Sequence changes in an antibody Fv modelled against pyridoxamine 5'-phosphate oxidase

Target, from Lentzea tibetensis (possibly a single domain of the enzyme): MCTLRPDGSPHVTPVWFVHLHDTWWICSERPNAKLRNVSADPRVSLHLEDGDHPVVAEGRAIVHRTGYPVDVVSAFRVKYGWDIDTPESVLYEVPVTKWLLSGEAQ

Starting Fv: VH: EVQLQESGPSLVKPSQTLSLTCSVTGDSITKGIWSWIRKFPGNKLEYMGYILDPRNINYHPSLKSRISITRDTSKNQYYLQLNSVTTEDTATYYCASLSLMVWGAGTTVTVSS VL: DIVLTQSPATLSVTPGDSVSLSCRASQSIRRYLHWYQQKSHESPRLLIKYATTLVSGIPSRFSGSGSGTDFTLSINSVETEDFGMYFCQQSENMKLTFGGGTKLEIK

Backbone model:
Amino acid sequence: MCTLRPDGSPHVTPVWFVHLHDTWWICSERPNAKLRNVSADPRVSLHLEDGDHPVVAEGRAIVHRTGYPVDVVSAFRVKYGWDIDTPESVLYEVPVTKWLLSGEAQ
Amino acid sequence: EVQLQESGPSLVKPSQTLSLTCSVTGDSITKGIWSWIRKFPGNKLEYMGYILDPRNINYHPSLKSRISITRDTSKNQYYLQLNSVTTEDTATYYCASLSLMVWGAGTTVTVSS
Amino acid sequence: DIVLTQSPATLSVTPGDSVSLSCRASQSIRRYLHWYQQKSHESPRLLIKYATTLVSGIPSRFSGSGSGTDFTLSINSVETEDFGMYFCQQSENMKLTFGGGTKLEIK
């Protein structure tokens, strides 16, 4: 996931994620630079592996600290064995606003 | 196919502990979110709580002082204990997977002297 | 707590009628609303998930609509097997809540 630093420069980190209902859900433990960057500017870019067809997408991140949706908690538990519904976690909701063509054509 | 089946007493005296077992077949309880839900006379549904694993258990606030949800992964079962029951705890009790959105058949428990 | 209010409490209809059942949430739950049917002495049966998605094996006469706070379950041409209780349930957060139910009964 790429987020924007305060100076406008990109910050790219590997992320733990699930995809549900045309929305990407990213979870990480706090504190981290992603939380600070998204809190200042919610614009994000995602470059994710989906088998042999990498996905590139843009969206705006919505930060959740509590009240995680049941399907999201379940999906992270199934995919990673990770219980994300803890005080240490930060959940990013990224509805996709733009699919980039480079991920689709391959 | 995942199946859930409740078992336990149909009659419990006031002030005693209600103990129920949910037996799960067709999937492992080590994944997913496993809950207890009850339906009162008059068709009101209440979630009671859920277990993900022994370190992540959540209870309805009104029940927190007297409810316990546990599991035994070797038996693929999870359990409800409700202490100090009253006649207001008379209900049909369901186990349910919240992840799969599948319910057991239900067991009716009457609390009566 | 997220309160789900279902209306009407009882709906009396003749087979062949088309009906709509309402569920209103006390705050936005986006599309995290699910509809269940429960017949006497049976477990709840999931009909619609995420407000609009028809569950596999459920007849196409059932449909769901809405988002945010106002949700509707529609049954086009009610059949005799459709009579029973209907509940909405939210999963917007882990503290699950249910509506009070709508009884669909024969007139």

The site centered on a helical stretch of the target containing Val70, Asp71, Val73, Ser74 and Arg77. Around it lay the Gly67–Pro69 loop, a loop carrying Asp83, Asp85 and Pro87, and strand residues including His64 and Glu93. Numbering is sequential along each chain; antibody residues are marked heavy or light, and unmarked residues belong to the target. All structures and binding effects were model predictions, and experiments might show otherwise. Each trial was compared with the parent sequence, the best design up to that point.

Trial 1 combined heavy S99D with light Y50P and was predicted to diminish binding. In the parent, heavy Ser99 of CDR-H3 only grazed Ser74, while light Tyr50 of CDR-L2 packed against His21 and Asp71 and hydrogen-bonded to the latter. The variant had no reliable pose. Proline cannot supply that hydrogen bond, and aspartate adds charge near an acidic patch, but the two effects could not be separated.

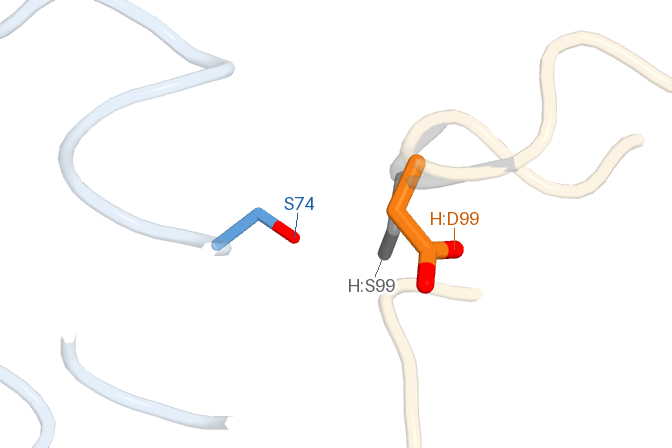
Heavy S99D near Ser74, overlaid on the parent pose, with the old side chain gray, the new one orange and target residues blue. Here and below, any dashes link polar atoms that lie close in one sampled model; a bond that most other predictions lack is treated as absent in the text.

Trial 2, heavy I33Y with light S91Y, was computed to be unfavorable. Heavy Ile33 of CDR-H1 had rested on Val73 and Ser74, and light Ser91 of CDR-L3 had packed on Val70 and formed a backbone-to-backbone hydrogen bond with it. No dependable pose emerged. Either tyrosine may have been too large to sit so close to the helix.

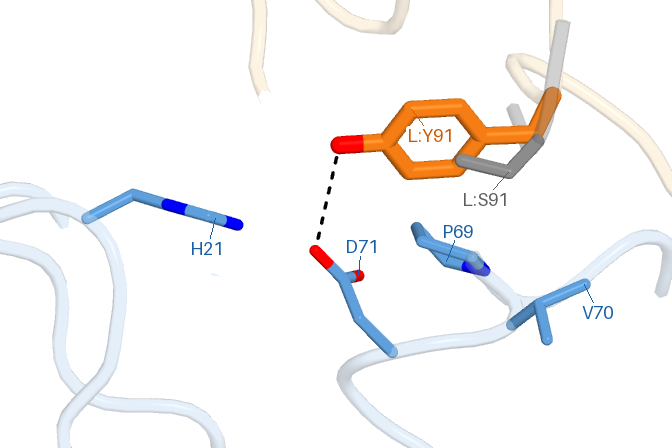
Light S91Y with His21, Pro69, Val70 and Asp71.

In trial 3, heavy S99Y alone was expected to reduce affinity. The serine's marginal contact with Ser74 gave way to an uncertain binding mode. Both replacements tried here were larger than serine, suggesting limited room, although only tyrosine was tested by itself.

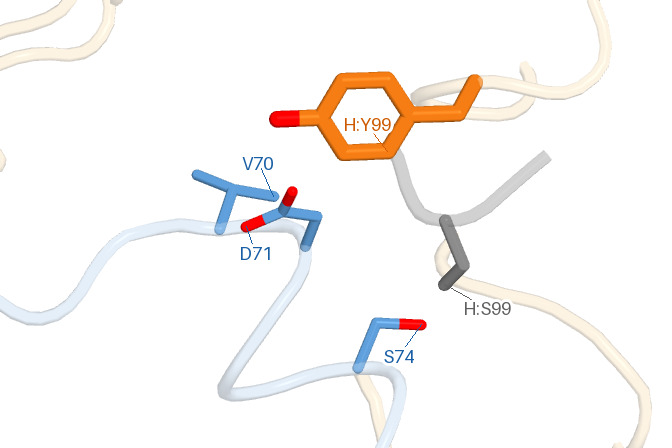
Heavy S99Y overlaid on the parent pose, with Val70, Asp71 and Ser74.

Heavy K31Y, in trial 4, was predicted to destabilize the complex. This CDR-H1 lysine had only brushed Arg77, and the variant could not be placed with confidence. So small a contact did not explain the result, though the neighboring heavy Thr30 and Gly32 both held Arg77 through backbone hydrogen bonds that might have been disturbed.

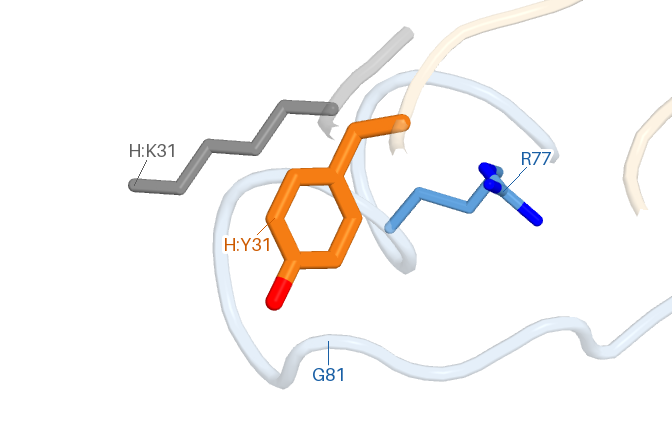
Heavy K31Y with Arg77 and Gly81.

Trial 5 introduced light Y32L, which was predicted to diminish binding. Light Tyr32 of CDR-L1 had packed against Pro69 and Asp71 and hydrogen-bonded to Asp71. Leucine offers neither a flat ring nor a hydroxyl, which may explain why no convincing pose remained.

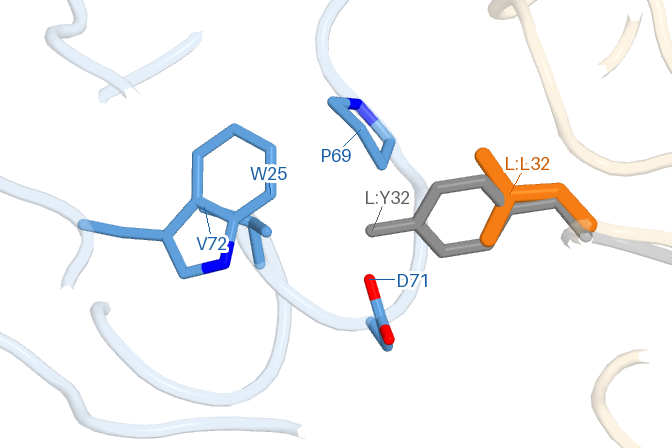
Light Y32L overlaid on the parent pose, with Trp25, Pro69, Asp71 and Val72.

Trial 6 paired heavy Y50I with light Y32W and was computed to be unfavorable. Heavy Tyr50 of CDR-H2 had made only glancing contact with Asp85, and the variant's pose was unresolved. Tryptophan kept an aromatic ring at light position 32, but its bulk and differently placed donor may not have suited Asp71. The heavy change could also have contributed.

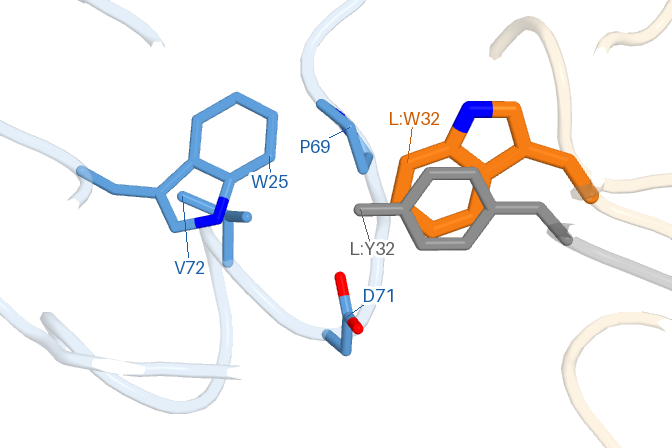
Light Y32W overlaid on the parent pose, with Trp25, Pro69, Asp71 and Val72.

In trial 7, heavy Y50P was predicted to stabilize the complex, and it was carried forward. The faint contact with Asp85 disappeared, and proline made no consistent target contact of its own. Elsewhere, heavy Ser99 gained a hydrogen bond to Ser74 and light Leu96 packed on Val70. Heavy Thr30 and Leu52 lost their backbone hydrogen bonds to Arg77, and heavy Leu52 also lost its packing there. The benefit therefore seemed indirect, perhaps because removing the ring let the Fv settle differently on the helix.

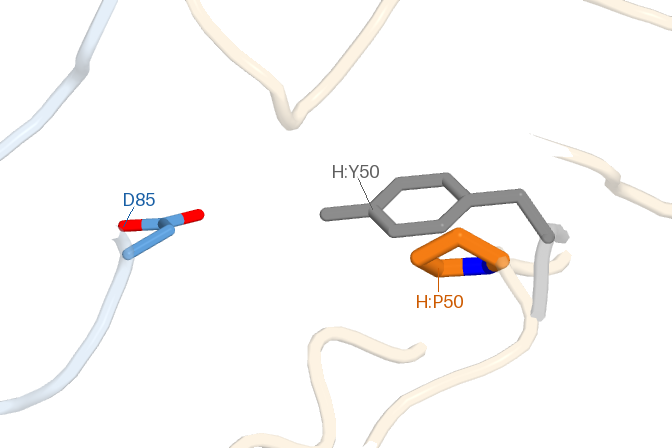
Heavy Y50P with Asp85.

Light N93H, in trial 8, was expected to reduce affinity sharply. The CDR-L3 asparagine had packed against Gly67, whereas the histidine variant lacked a trustworthy pose. That contact alone gave no clear reason for so large an effect.

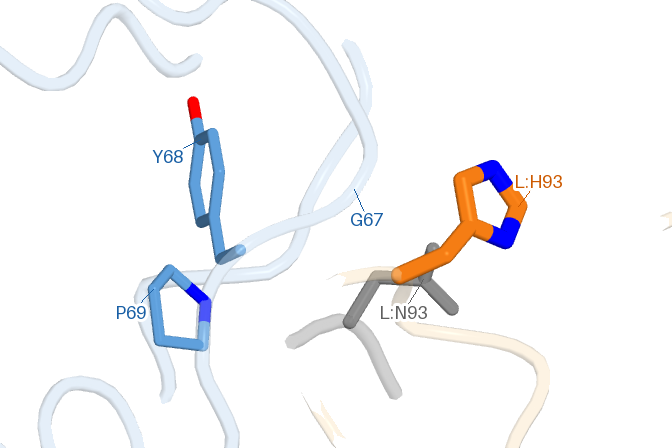
Light N93H overlaid on the parent pose, with Gly67, Tyr68 and Pro69.

Trial 9 joined heavy L52Y to light S91F and was computed to be strongly unfavorable. Heavy Leu52 by then only skimmed Arg77 and Asp83, but light Ser91 retained its packing and backbone hydrogen bond with Val70. The variant had no reliable pose. A ring at light position 91 was again a plausible cause, though not isolated here.

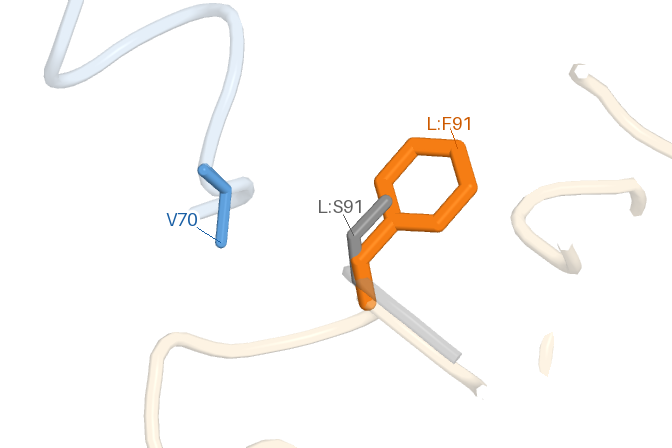
Light S91F overlaid on the parent pose, with Val70.

Trial 10 made two CDR-L3 changes, light E92F and light L96V, which together were predicted to boost binding. Both entered the parent sequence. Like the glutamate before it, light Phe92 made only slight contact with Gly67, Tyr68 and Pro69, and the shorter light Val96 gave up most of the packing on Val70. Light Tyr50 regained its packing on His21 and hydrogen bond to Asp71, while the bonds from heavy Ser99 to Ser74 and from light Tyr32 to Asp71 were lost. Removing a negative charge near an acidic surface may have helped, but neither change could be credited alone.

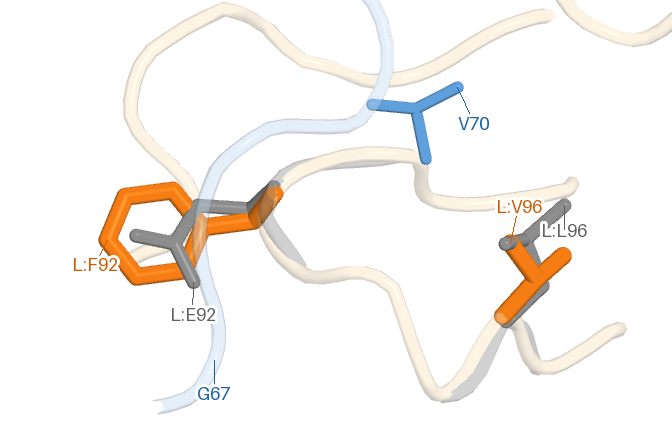
Light E92F and light L96V with Gly67 and Val70.

Trial 11 tested light S91F by itself, and it was predicted to destabilize the complex severely. The serine's close contact with Val70 was replaced by no credible pose. Every variant with an aromatic residue here had fared poorly, suggesting that the backbone hydrogen bond required a closer approach than a ring allowed.

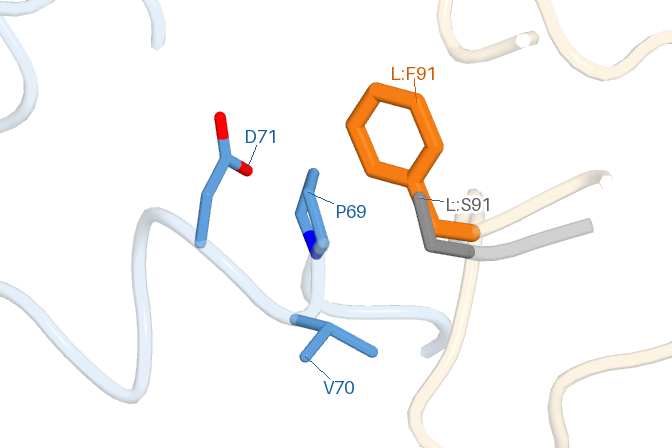
Light S91F with Pro69, Val70 and Asp71.

A large reduction in affinity was expected from light M94Y in trial 12. This CDR-L3 methionine had packed against Val70, Val73 and Asp85, with its backbone hydrogen-bonded to that of Tyr68. The variant could not be positioned reliably. A flexible, nonpolar chain probably fitted against the valines in a way that a rigid ring could not.

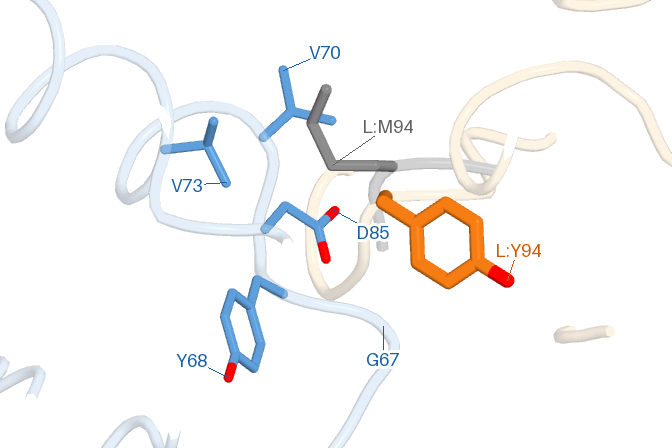
Light M94Y with Gly67, Tyr68, Val70, Val73 and Asp85.

Trial 13 repeated light N93H on the current parent, where it was predicted to boost binding and was retained. Histidine packed on Gly67 as asparagine had. Light Tyr32 recovered its hydrogen bond to Asp71 and heavy Arg55 packed on Pro87, although heavy Asp53 came close to the like-charged Asp85. The parent differed from that of trial 8 only by light Phe92 and Val96, so the effect appeared to depend on the surrounding loop, though variability in the predictions could not be excluded.

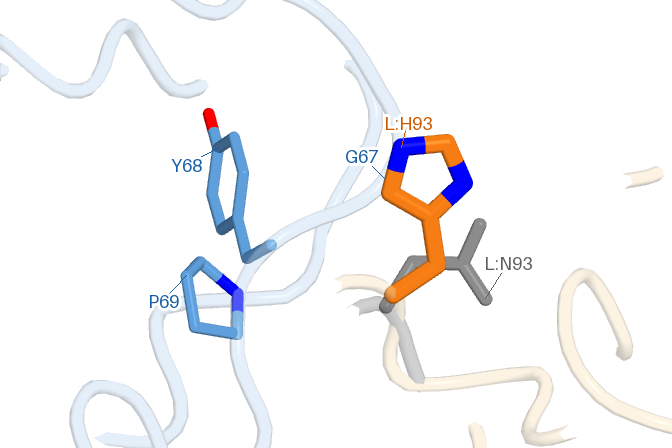
Light N93H with Gly67, Tyr68 and Pro69.

Trial 14, light R30K with light Y32K, was computed to be highly unfavorable. In CDR-L1, light Arg30 had formed a salt bridge with Glu93, and light Tyr32 had engaged Pro69 and Asp71. No secure pose was found, even though both lysines could in principle pair with carboxylates. Loss of the tyrosine was consistent with earlier trials, but the shorter reach of lysine relative to arginine may also have mattered.

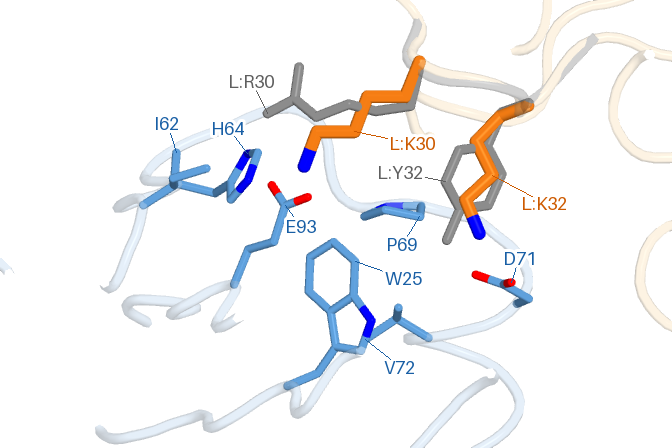
Light Y32K and light R30K overlaid on the parent pose, with nearby residues including Pro69, Asp71 and Glu93.

In trial 15, heavy L98W was predicted to diminish binding greatly. The CDR-H3 leucine had been at the edge of contact with Val70, and the variant had no well-defined pose. As at heavy position 99, a sparse contact apparently did not mean room for a large ring.

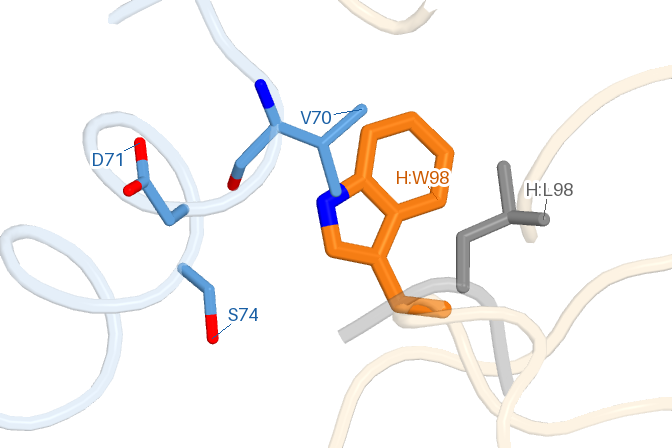
Heavy L98W overlaid on the parent pose, with Val70, Asp71 and Ser74.

The best design overall came from trial 13 and carried heavy Y50P with light E92F, N93H and L96V. It was predicted to bind far better than the starting Fv, with moderate confidence in the modelled interface.

Final Fv: VH: EVQLQESGPSLVKPSQTLSLTCSVTGDSITKGIWSWIRKFPGNKLEYMGPILDPRNINYHPSLKSRISITRDTSKNQYYLQLNSVTTEDTATYYCASLSLMVWGAGTTVTVSS VL: DIVLTQSPATLSVTPGDSVSLSCRASQSIRRYLHWYQQKSHESPRLLIKYATTLVSGIPSRFSGSGSGTDFTLSINSVETEDFGMYFCQQSFHMKVTFGGGTKLEIK

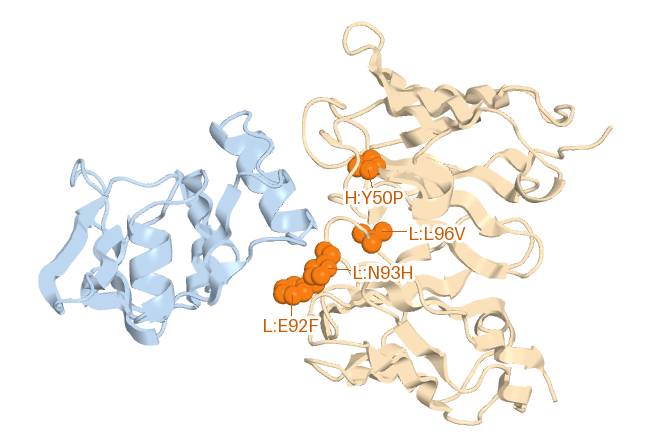
The final complex, with the target pale blue, the Fv pale orange and side chains that differ from the start shown as orange spheres.

Overall, the predictions favored compact or flexible side chains against the target's Val70 and Val73: light Ser91, light Met94 and heavy Ile33. Backbone hydrogen bonds linked light Ser91 to Val70, light Met94 to Tyr68 and heavy Gly32 to Arg77. The acidic residues were met by polar partners, with light Tyr32 and Tyr50 at Asp71, light Arg30 at Glu93 and heavy Asn58 at Asp85, although heavy Asp53 remained a possible source of repulsion. Rings were accommodated beside the Gly67–Pro69 loop, where in the final model light Phe92 packed on His64 and Pro69 and light His93 on Gly67. That histidine was favored only alongside light Phe92 and Val96, and proline was preferred to tyrosine at heavy position 50. The predictions argued against replacing light Tyr32 and against placing aromatic side chains at light positions 91 and 94 or heavy positions 31, 98 and 99.